Minibinder design against OppF

The target was the bacterial oligopeptide transport ATP-binding protein OppF.

Target sequence: MVFQDPQAALNPRLTICDLLTEGLVEHRLLRGESREAAATRLLAEVGLDESALWKYPFEFSGGQRQRICIARALALEPDVVVCDEVVSALDVSVQAQVINLLLDLRRRHGLAYLMIGHDLSVLRHVAQRLAVMYLGRLAEIGPADSVVGAPQHPYTQASVAAVPVPGAKRERRVLKGEPPSAAKPPAGCAFHPRCPRAMPICRTTPPPACAVGAHTVWCHLYA

Starting binder sequence: SRRERPYVIISSREEPGQKIAVYVSVDDDDDKLVIEPKPVDESIVGMFVAIVSDDDNIVLRNLD

The two are predicted to dock like this:
Amino acid sequence: MVFQDPQAALNPRLTICDLLTEGLVEHRLLRGESREAAATRLLAEVGLDESALWKYPFEFSGGQRQRICIARALALEPDVVVCDEVVSALDVSVQAQVINLLLDLRRRHGLAYLMIGHDLSVLRHVAQRLAVMYLGRLAEIGPADSVVGAPQHPYTQASVAAVPVPGAKRERRVLKGEPPSAAKPPAGCAFHPRCPRAMPICRTTPPPACAVGAHTVWCHLYA
Amino acid sequence: SRRERPYVIISSREEPGQKIAVYVSVDDDDDKLVIEPKPVDESIVGMFVAIVSDDDNIVLRNLD
């Protein structure tokens, strides 16, 4: 399994050819293919051609650099690619192009993506399942449409209510209290100090994973 | 072993000081990929993880 942070800096001192093939050389995976041929093949996967081979990262747009990062992640044939809101800094039209590329690559290569971030605006549109974490602990996992439409964990309910949905009326719920530090999480359920449904057990005992329909919810309400 | 597991540190673009460690393993019992994300940065309060996969081969769980 090979991970690549698509937002990891492309070494500005390396050509695209070097960037795409260094892993193949290190692991002896070229298999008789030249570095140029391997890099050209990887560039084609992301809609770039051989004219990119000898260029440096500064010669490309933000969207093109993102495609190059994706090609680098594919070089070692990973099963899972982990991304940090890979498209959030790009304008809307470029975001759509990169998302469509990722979905096409997933289908063609049998990949899975983990897209991590704080903003549901992009994540909800690409996710099949959505996990919600608070202070480093899982709160809820389920089908993305269901987690957004029928959140079960009190933290999830508050988080989804804060996200604008065009054309839909939603009750806005504001979390109370000061945000706690992740370095010193509360005992028991991490959310209990701010939870409107807190019970005495939530202060002392970590919640178990509970099956709630198609969701898994780490909350004493469902234990 | 968790000590020997590969991981990736991801930095948030919106808050560059925020980092997340993502640990990966394969469950010997069912060959599923087990993913255990953990905030490394003390300022990270909440996050979402989107799973984009055609099958049910990925499991997220708490890193303990």
């Amino acid at each position: 399994m090979v991970f690549q942070d698509p937002q990891a800096a492309l070494n500005p001192r390396l050509t695209i050819c070097d960037l795409l093939t260094e892993g193949l050389v290190e692991h002896r995976l070229l298999r008789g293919e030249s570095r140029e041929a391997a890099a050209t093949r990887l560039l084609a996967e992301v809609g770039l051609d051989e004219s990119a081979l000898w260029k440096y990262p500064f010669e490309f747009s933000g969207g093109q650099r993102q495609r190059i990062c994706i090609a680098r992640a594919l070089a070692l044939e990973p099963d899972v690619v982990v991304c940090d809101e890979v498209v959030s800094a790009l304008d809307v039209s470029v975001q759509a192009q990169v998302i469509n590329l990722l979905l096409d690559l997933r289908r063609r290569h049998g990949l899975a993506y983990l897209m991590i971030g704080h903003d549901l605006s992009v994540l909800r549109h690409v996710a099949q399942r959505l996990a919600v974490m608070y202070l480093g602990r899982l709160a809820e996992i389920g089908p993305a449409d269901s987690v957004v439409g029928a959140p079960q964990h009190p933290y999830t309910q508050a988080s989804v209510a804060a996200v604008p949905v065009p054309g839909a009326k939603r009750e806005r719920r504001v979390l109370k209290g000061e945000p706690p530090s992740a370095a010193k999480p509360p005992a028991g359920c991490a959310f209990h100090p701010r939870c409107p449904r807190a019970m005495p057990i939530c202060r002392t005992t970590p919640p178990p994973a509970c099956a709630v329909g198609a969701h898994t919810v780490w909350c004493h309400l469902y234990a | 072993s968790r000590r020997e597991r590969p991981y990736v540190i991801i930095s948030s673009r919106e808050e560059p000081g925020q980092k997340i460690a993502v640990y990966v393993s394969v469950d010997d019992d069912d060959d599923k990929l087990v993913i255990e994300p953990k905030p490394v940065d003390e300022s990270i309060v909440g996050m979402f993880v989107a799973i984009v996969s055609d099958d049910d081969n990925i499991v997220l769980r708490n890193l303990d």

All structures and binding outcomes here were computed predictions; none was measured in an assay.

1. The complex with the binder bearing Gly46Phe and Asp54Glu was predicted to be looser than with the starting design. Strand position 46 kept its backbone hydrogen bond to target His118, and the new ring lay against His118 and Tyr155. Loop residue Glu54 preserved the salt bridge to target Arg106. Binder Val22 and Val45 lost side-chain contacts, perhaps because the ring was hard to accommodate. The starting design remained the incumbent.

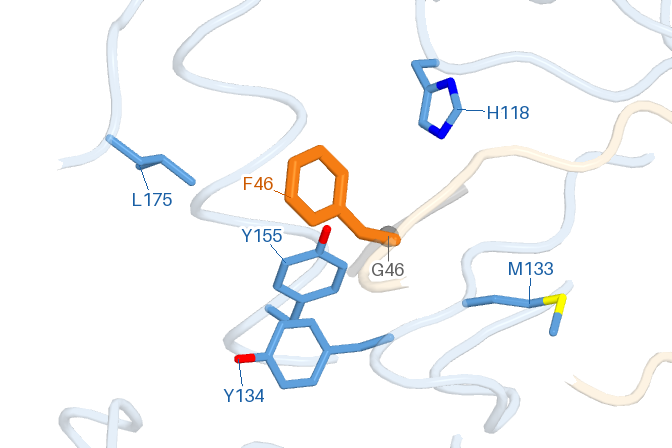
Gly46Phe near target His118 and Tyr155, with the old side chain gray, the new one orange and target residues blue. Each close-up shows one of several predicted models, with close polar atoms joined by dashes; the description keeps to bonds found in a majority of the models.

2. Tyr7Phe and Val8Ser made for a better predicted binder, and the pose shifted. In the binder's second strand, Tyr7 had lacked a steady contact, whereas Phe7 met target Gln4. Val8 had rested on target Phe3; Ser8 instead hydrogen-bonded to the backbone of Ala73 and paired its own backbone with Val80 and Val82. Binder Ile10 also paired with Val82. This new strand pairing plausibly explained the gain, though neither substitution was tested alone. Both were kept.

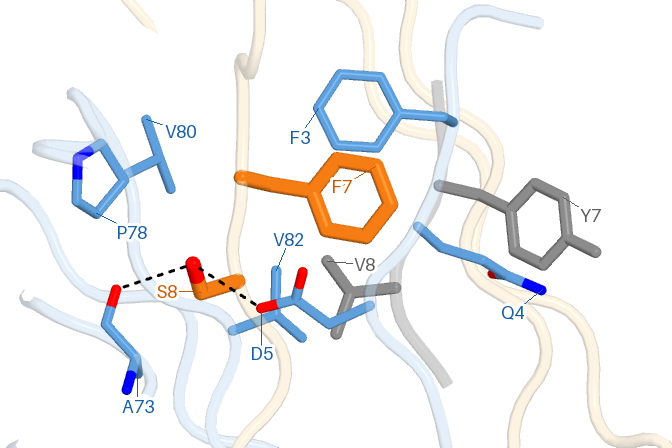
Val8Ser and Tyr7Phe near target Gln4, Ala73, Val80 and Val82, with the old binder laid onto the new pose.

3. With Glu42Phe and Phe48Leu, predicted binding stayed about where it was. Loop position 42 held target Ala182 through its backbone and touched Ala183 with either side chain. In the binder's fifth strand, Leu48 retained the ring's contacts with target His118, Leu120 and Val132, trading Ser159 for Leu123. A smaller hydrophobic residue apparently served this pocket adequately. Neither substitution was adopted.

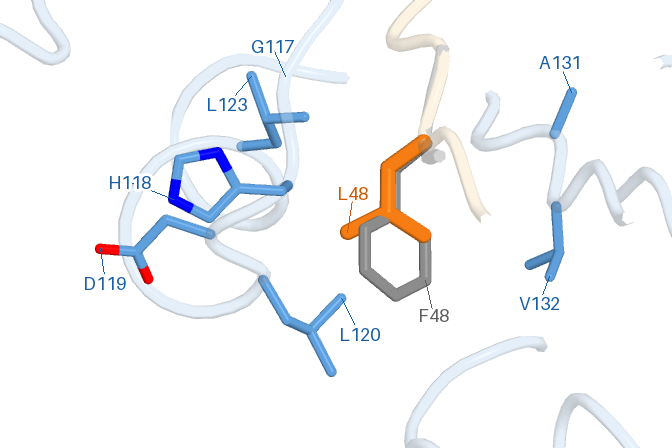
Phe48Leu among target His118, Leu120, Leu123 and Val132.

4. Carrying Phe48Arg and Asn62Ile, the binder was predicted to bind far worse than the incumbent, and it could not be placed reliably on the target. Phe48 had occupied the largely hydrophobic pocket at target Leu120 and Val132, where burying a charge would be costly. Loop residue Asn62 had hydrogen-bonded to the backbone of target Leu138, which an isoleucine side chain cannot do. Either substitution could have been responsible, and both were discarded.

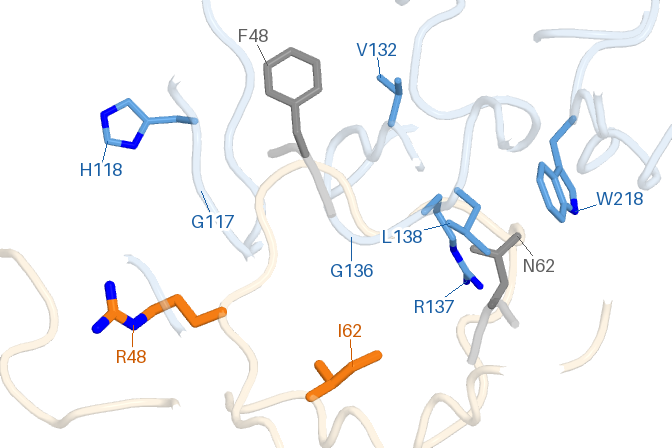
Phe48Arg and Asn62Ile near target His118, Val132, Arg137 and Leu138, with the mutant laid onto the earlier pose.

5. Following Ile9Met and Leu60Tyr, the complex showed greatly impaired predicted binding. In the second strand, Ile9 had touched target Gln4, while Met9 reached Asp5 and Asp84. In the sixth, Tyr60 kept leucine's contacts with target Leu138 and Ile141 but lost Leu114. Binder Met47 also lost its packing with Met133, and binder Asp56 its salt bridge to Arg129. The larger, more polar tyrosine may have fitted poorly, but Met9 could not be ruled out. The incumbent stood.

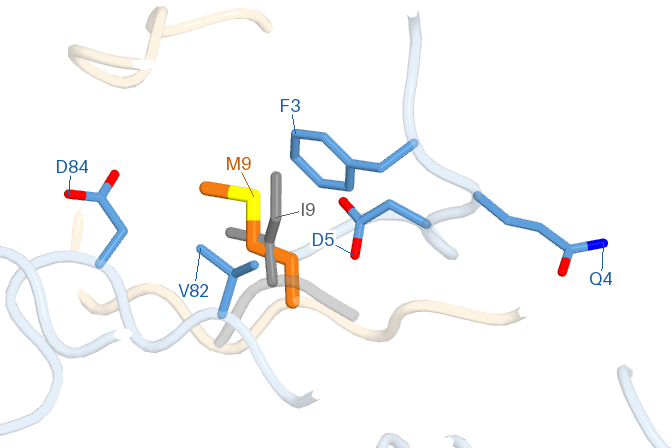
Ile9Met beside target Gln4, Asp5 and Asp84.

6. Asp54Glu alone amounted to a roughly neutral substitution for predicted binding. Either acid formed the salt bridge to target Arg106, so the loop seemed to tolerate the extra methylene. This pointed to Gly46Phe as the likelier liability in the first mutant, although the pose had since shifted. Asp54 stayed.

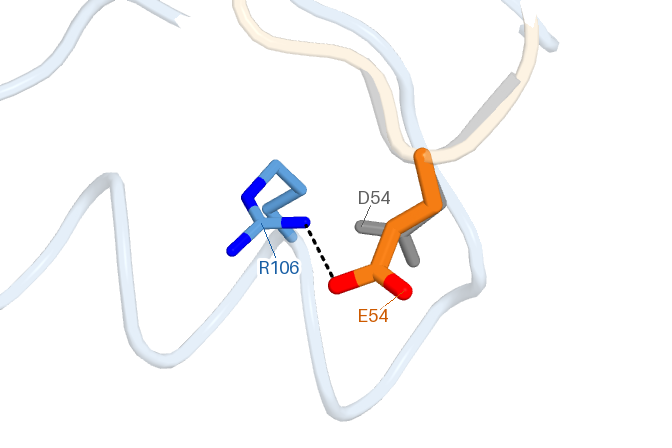
Asp54Glu beside target Arg106.

7. The complex with the mutant bearing Glu14Leu and Ile20Thr was predicted to be about as tight as with the incumbent. Loop residue Leu14 replaced a salt bridge to target Arg65 with simple packing. In the third strand, Thr20 stayed against target Asp84 but no longer reached Ile116, which binder Val22 picked up. The lost contacts were presumably either minor or compensated. The mutant was set aside.

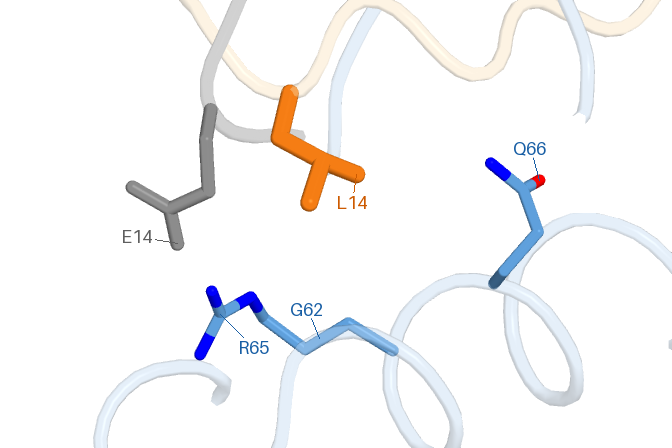
Edge of the binder at Glu14Leu, near target Arg65 and Gln66.

8. Against the target, Pro37Val made for a better binder in the prediction. This fourth-strand position exchanged contact with target Met133 for Ile116. Valine favors β-strands and has the backbone NH that proline lacks, so the benefit may have come from a more regular binder strand as much as from the hydrophobic contact. The mutant became the incumbent.

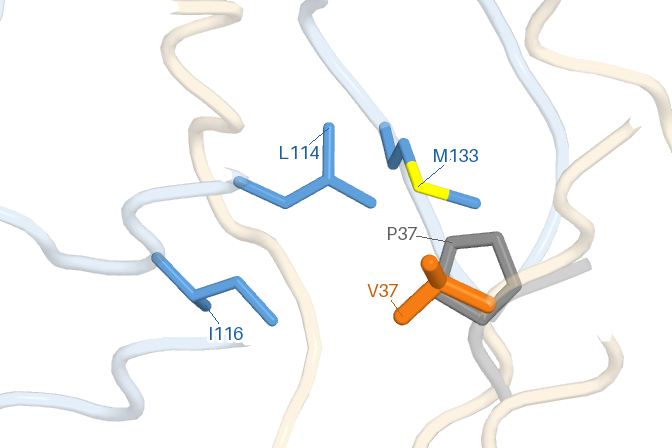
Pro37Val near target Leu114, Ile116 and Met133.

9. When it came to Met47Ala and Arg61His, predicted binding got worse. Alanine preserved the fifth strand's backbone pairing with target Met133 but gave up methionine's side-chain contacts with Ile116 and Met133. Position 61, in the sixth strand, only grazed target Leu138 in either form. Uncovering the hydrophobic patch was therefore the more probable cause, and neither substitution was kept.

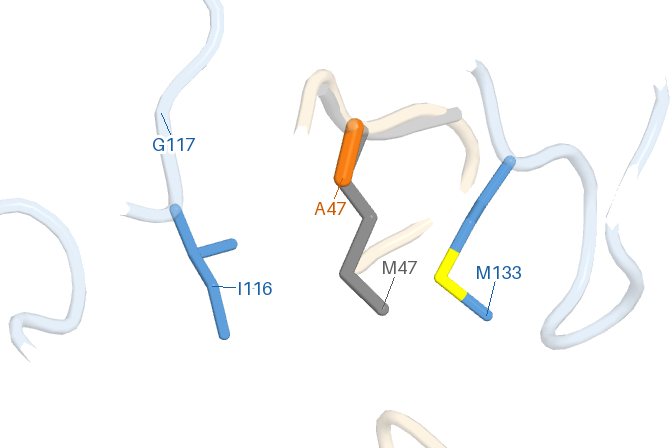
Met47Ala beside target Ile116 and Met133.

10. Carrying Ile10Met and Val52Ile, the binder was expected to bind much like the incumbent. Met10 sat among the same target residues as isoleucine, including Ile70, Ala73, Val81 and Val86, and added Cys83. Ile52 reproduced valine's contacts with target Arg106, Tyr113, Met115 and Val126. Both strand positions kept their backbone pairing and seemed to accept a different hydrophobic side chain without benefit. The incumbent was unchanged.

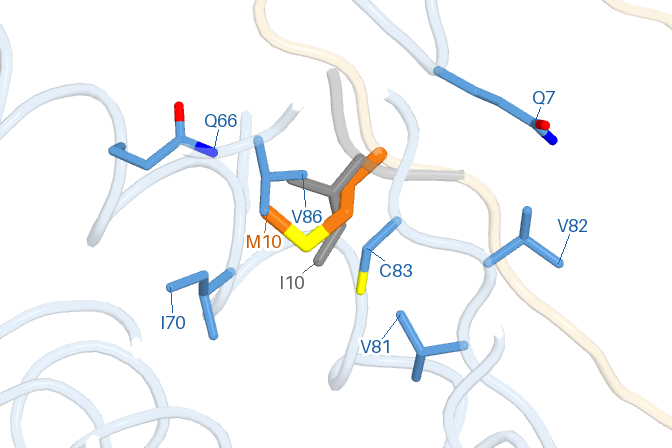
Ile10Met among target Ile70, Val81, Cys83 and Val86.

11. Following Val45Ile and Val49Ile, the complex showed improved predicted binding. The partners stayed the same: target Tyr134 and Leu135 for loop position 45, and Leu114 and Ile116 for strand position 49, with backbone bonds intact. Slightly larger side chains may have filled these hydrophobic surfaces better, though the binder's Glu4 and Pro6 also gained contacts. Both substitutions were carried forward, their separate contributions unknown.

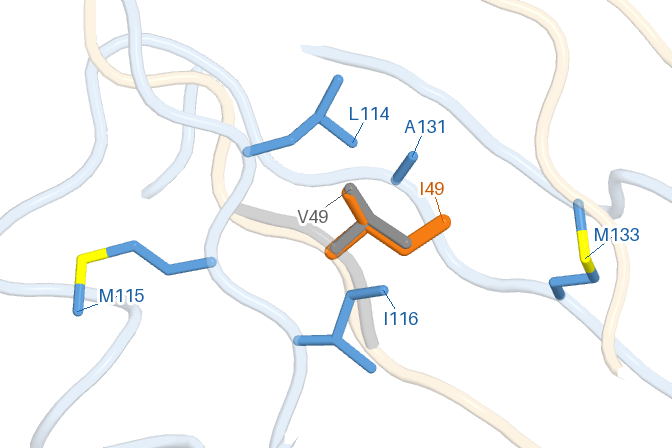
Val49Ile beside target Leu114, Ile116 and Ala131.

12. Ser12Gly proved about neutral for computed binding. In the loop after the second strand, serine had hydrogen-bonded to the backbone of target Glu85 and touched Val86. Glycine instead made backbone-to-backbone bonds with Asp84 and Glu85. Small losses at binder Pro6, Phe7 and Leu60 may have offset any advantage. Ser12 remained in the incumbent.

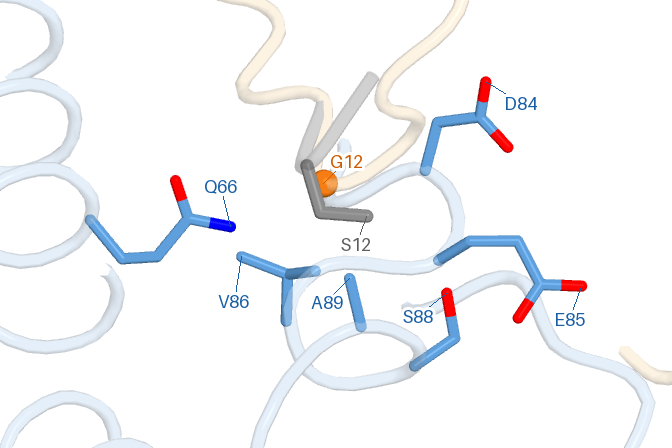
Ser12Gly near target Asp84, Glu85 and Val86.

13. The complex with the binder bearing Ser12Gly, Asp30Thr and Gly46Ala was predicted to be tighter than with the incumbent. Gly12 again paired with target Asp84 and Glu85, and loop position 30 had no stable target contact before or after. Gly46 had only brushed the target, whereas Ala46 settled against Tyr155. Since Gly12 alone had been neutral, a methyl group fitting where a ring had seemed too large was a plausible explanation, though Thr30 or the combination could have mattered. All three were kept.

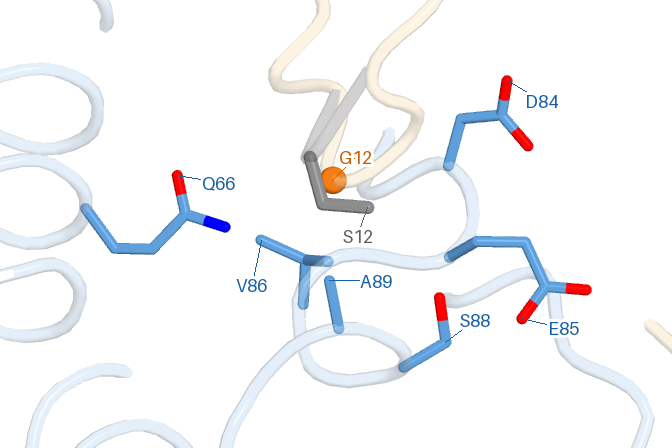
Ser12Gly in the triple mutant, near target Asp84, Glu85 and Val86.

14. Ile20Val, Pro39Gln and Ile49Val made for a worse predicted binder. Val20 still touched target Asp84. At the end of the fourth strand, Gln39 exchanged proline's packing against target Gly136 for a hydrogen bond to its backbone and contact with Leu135. Val49 kept its partners and added Met133. The contacts did not clearly explain the decline, although position 49 had reversed part of an earlier gain. The incumbent stood.

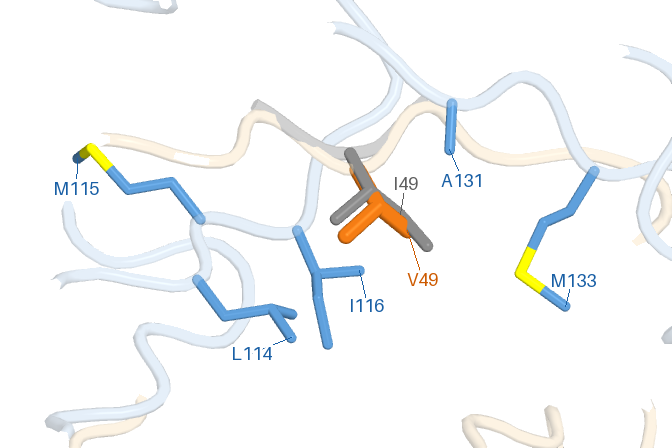
Ile49Val near target Leu114, Ile116 and Met133.

15. With Ile20Val, Ile45Val and Met47Leu, binding was predicted to get worse. Val20 remained against target Asp84, and Leu47 kept methionine's partners, Ile116 and Met133. Val45 retained its backbone bond to target Leu135 but lost side-chain contact with it, consistent with the longer isoleucine fitting better. Val20 was also common to this mutant and the previous one, so the cause stayed uncertain. None was adopted.

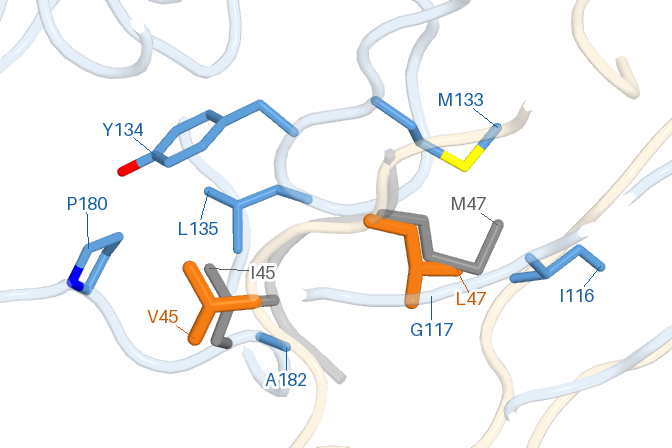
Met47Leu and Ile45Val near target Ile116, Met133, Tyr134 and Leu135.

16. Carrying Arg5Tyr, Ile49Tyr and Ser53His, the binder was modelled as binding about as well as the incumbent. Loop residue Tyr5 replaced the salt bridge to target Asp79 with a hydrogen bond, while binder Pro6 lost its hold on Pro78 and Asp79. Tyr49 left target Leu114 but spread across Ile116, Ala131, Met133 and Leu138, suggesting room for a ring. Loop residue His53 kept the backbone bond to target Gln128 and added Ala112. Gains and losses may have cancelled, and the mutant was not kept.

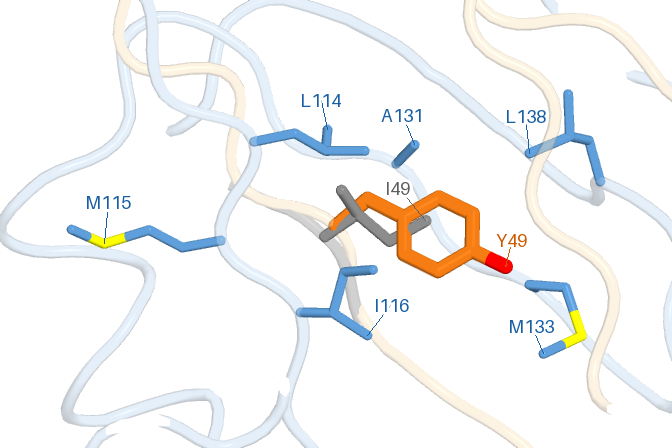
Ile49Tyr among target Ile116, Ala131, Met133 and Leu138.

17. Following Lys19Ala and Asp56Phe, predicted binding was impaired. Loop position 19 hardly reached target Asp84 in either form. Asp56, also in a loop, had no persistent contact in the incumbent, while Phe56 lay against target Asp79 and Ala112. Binder Arg5 and Pro6 lost their packing with Asp79, so the ring may have displaced more useful contacts. Both substitutions were dropped.

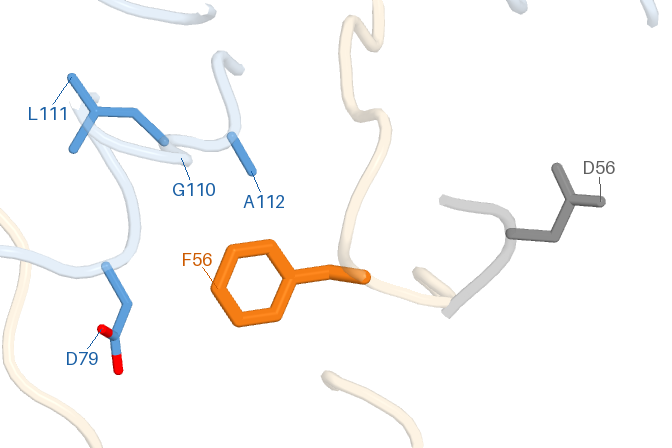
Asp56Phe near target Asp79 and Ala112, with the old binder laid onto the new pose.

The best design was mutant 13, which carried Tyr7Phe, Val8Ser, Ser12Gly, Asp30Thr, Pro37Val, Val45Ile, Gly46Ala and Val49Ile. It was predicted to bind far better than the start, with a confidently modelled interface.

Final binder sequence: SRRERPFSIISGREEPGQKIAVYVSVDDDTDKLVIEVKPVDESIIAMFIAIVSDDDNIVLRNLD

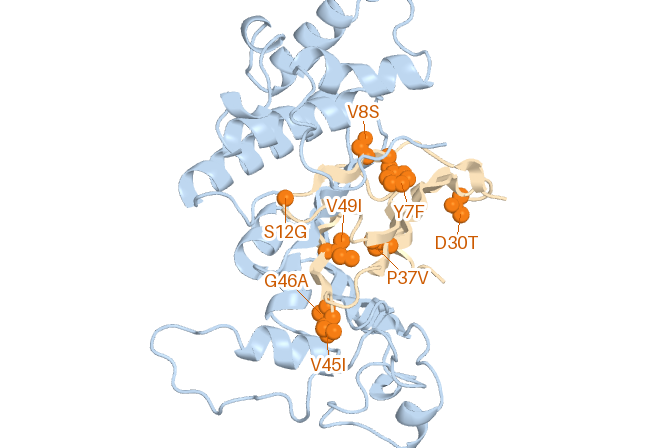
The final complex, with the target pale blue, the binder pale orange and side chains that differ from the start as orange spheres.

The predictions favored a binder that paired its backbone with the target's strands. Binder positions 6, 8, 10 and 12 ran along target Asp79 to Glu85, with a small polar serine at 8 and isoleucine or methionine at 10. Positions 45 to 52 bonded to target Tyr113 to Gly117 and Gln128 to Leu135.

On that framework, the preferred side chains were mostly hydrophobic: valine rather than proline at 37, isoleucine at 45 and 49, alanine at 46, methionine at 47, phenylalanine or leucine at 48, valine or isoleucine at 52, and leucine at 60. At the edges, the best design kept an acid at 54 for target Arg106 and Asn62 for the Leu138 backbone.

The predictions argued against a charge at 48, a short side chain at 47, and rings at 46, 56 or 60. Each was tested alongside another substitution, so these cautions remained inferences.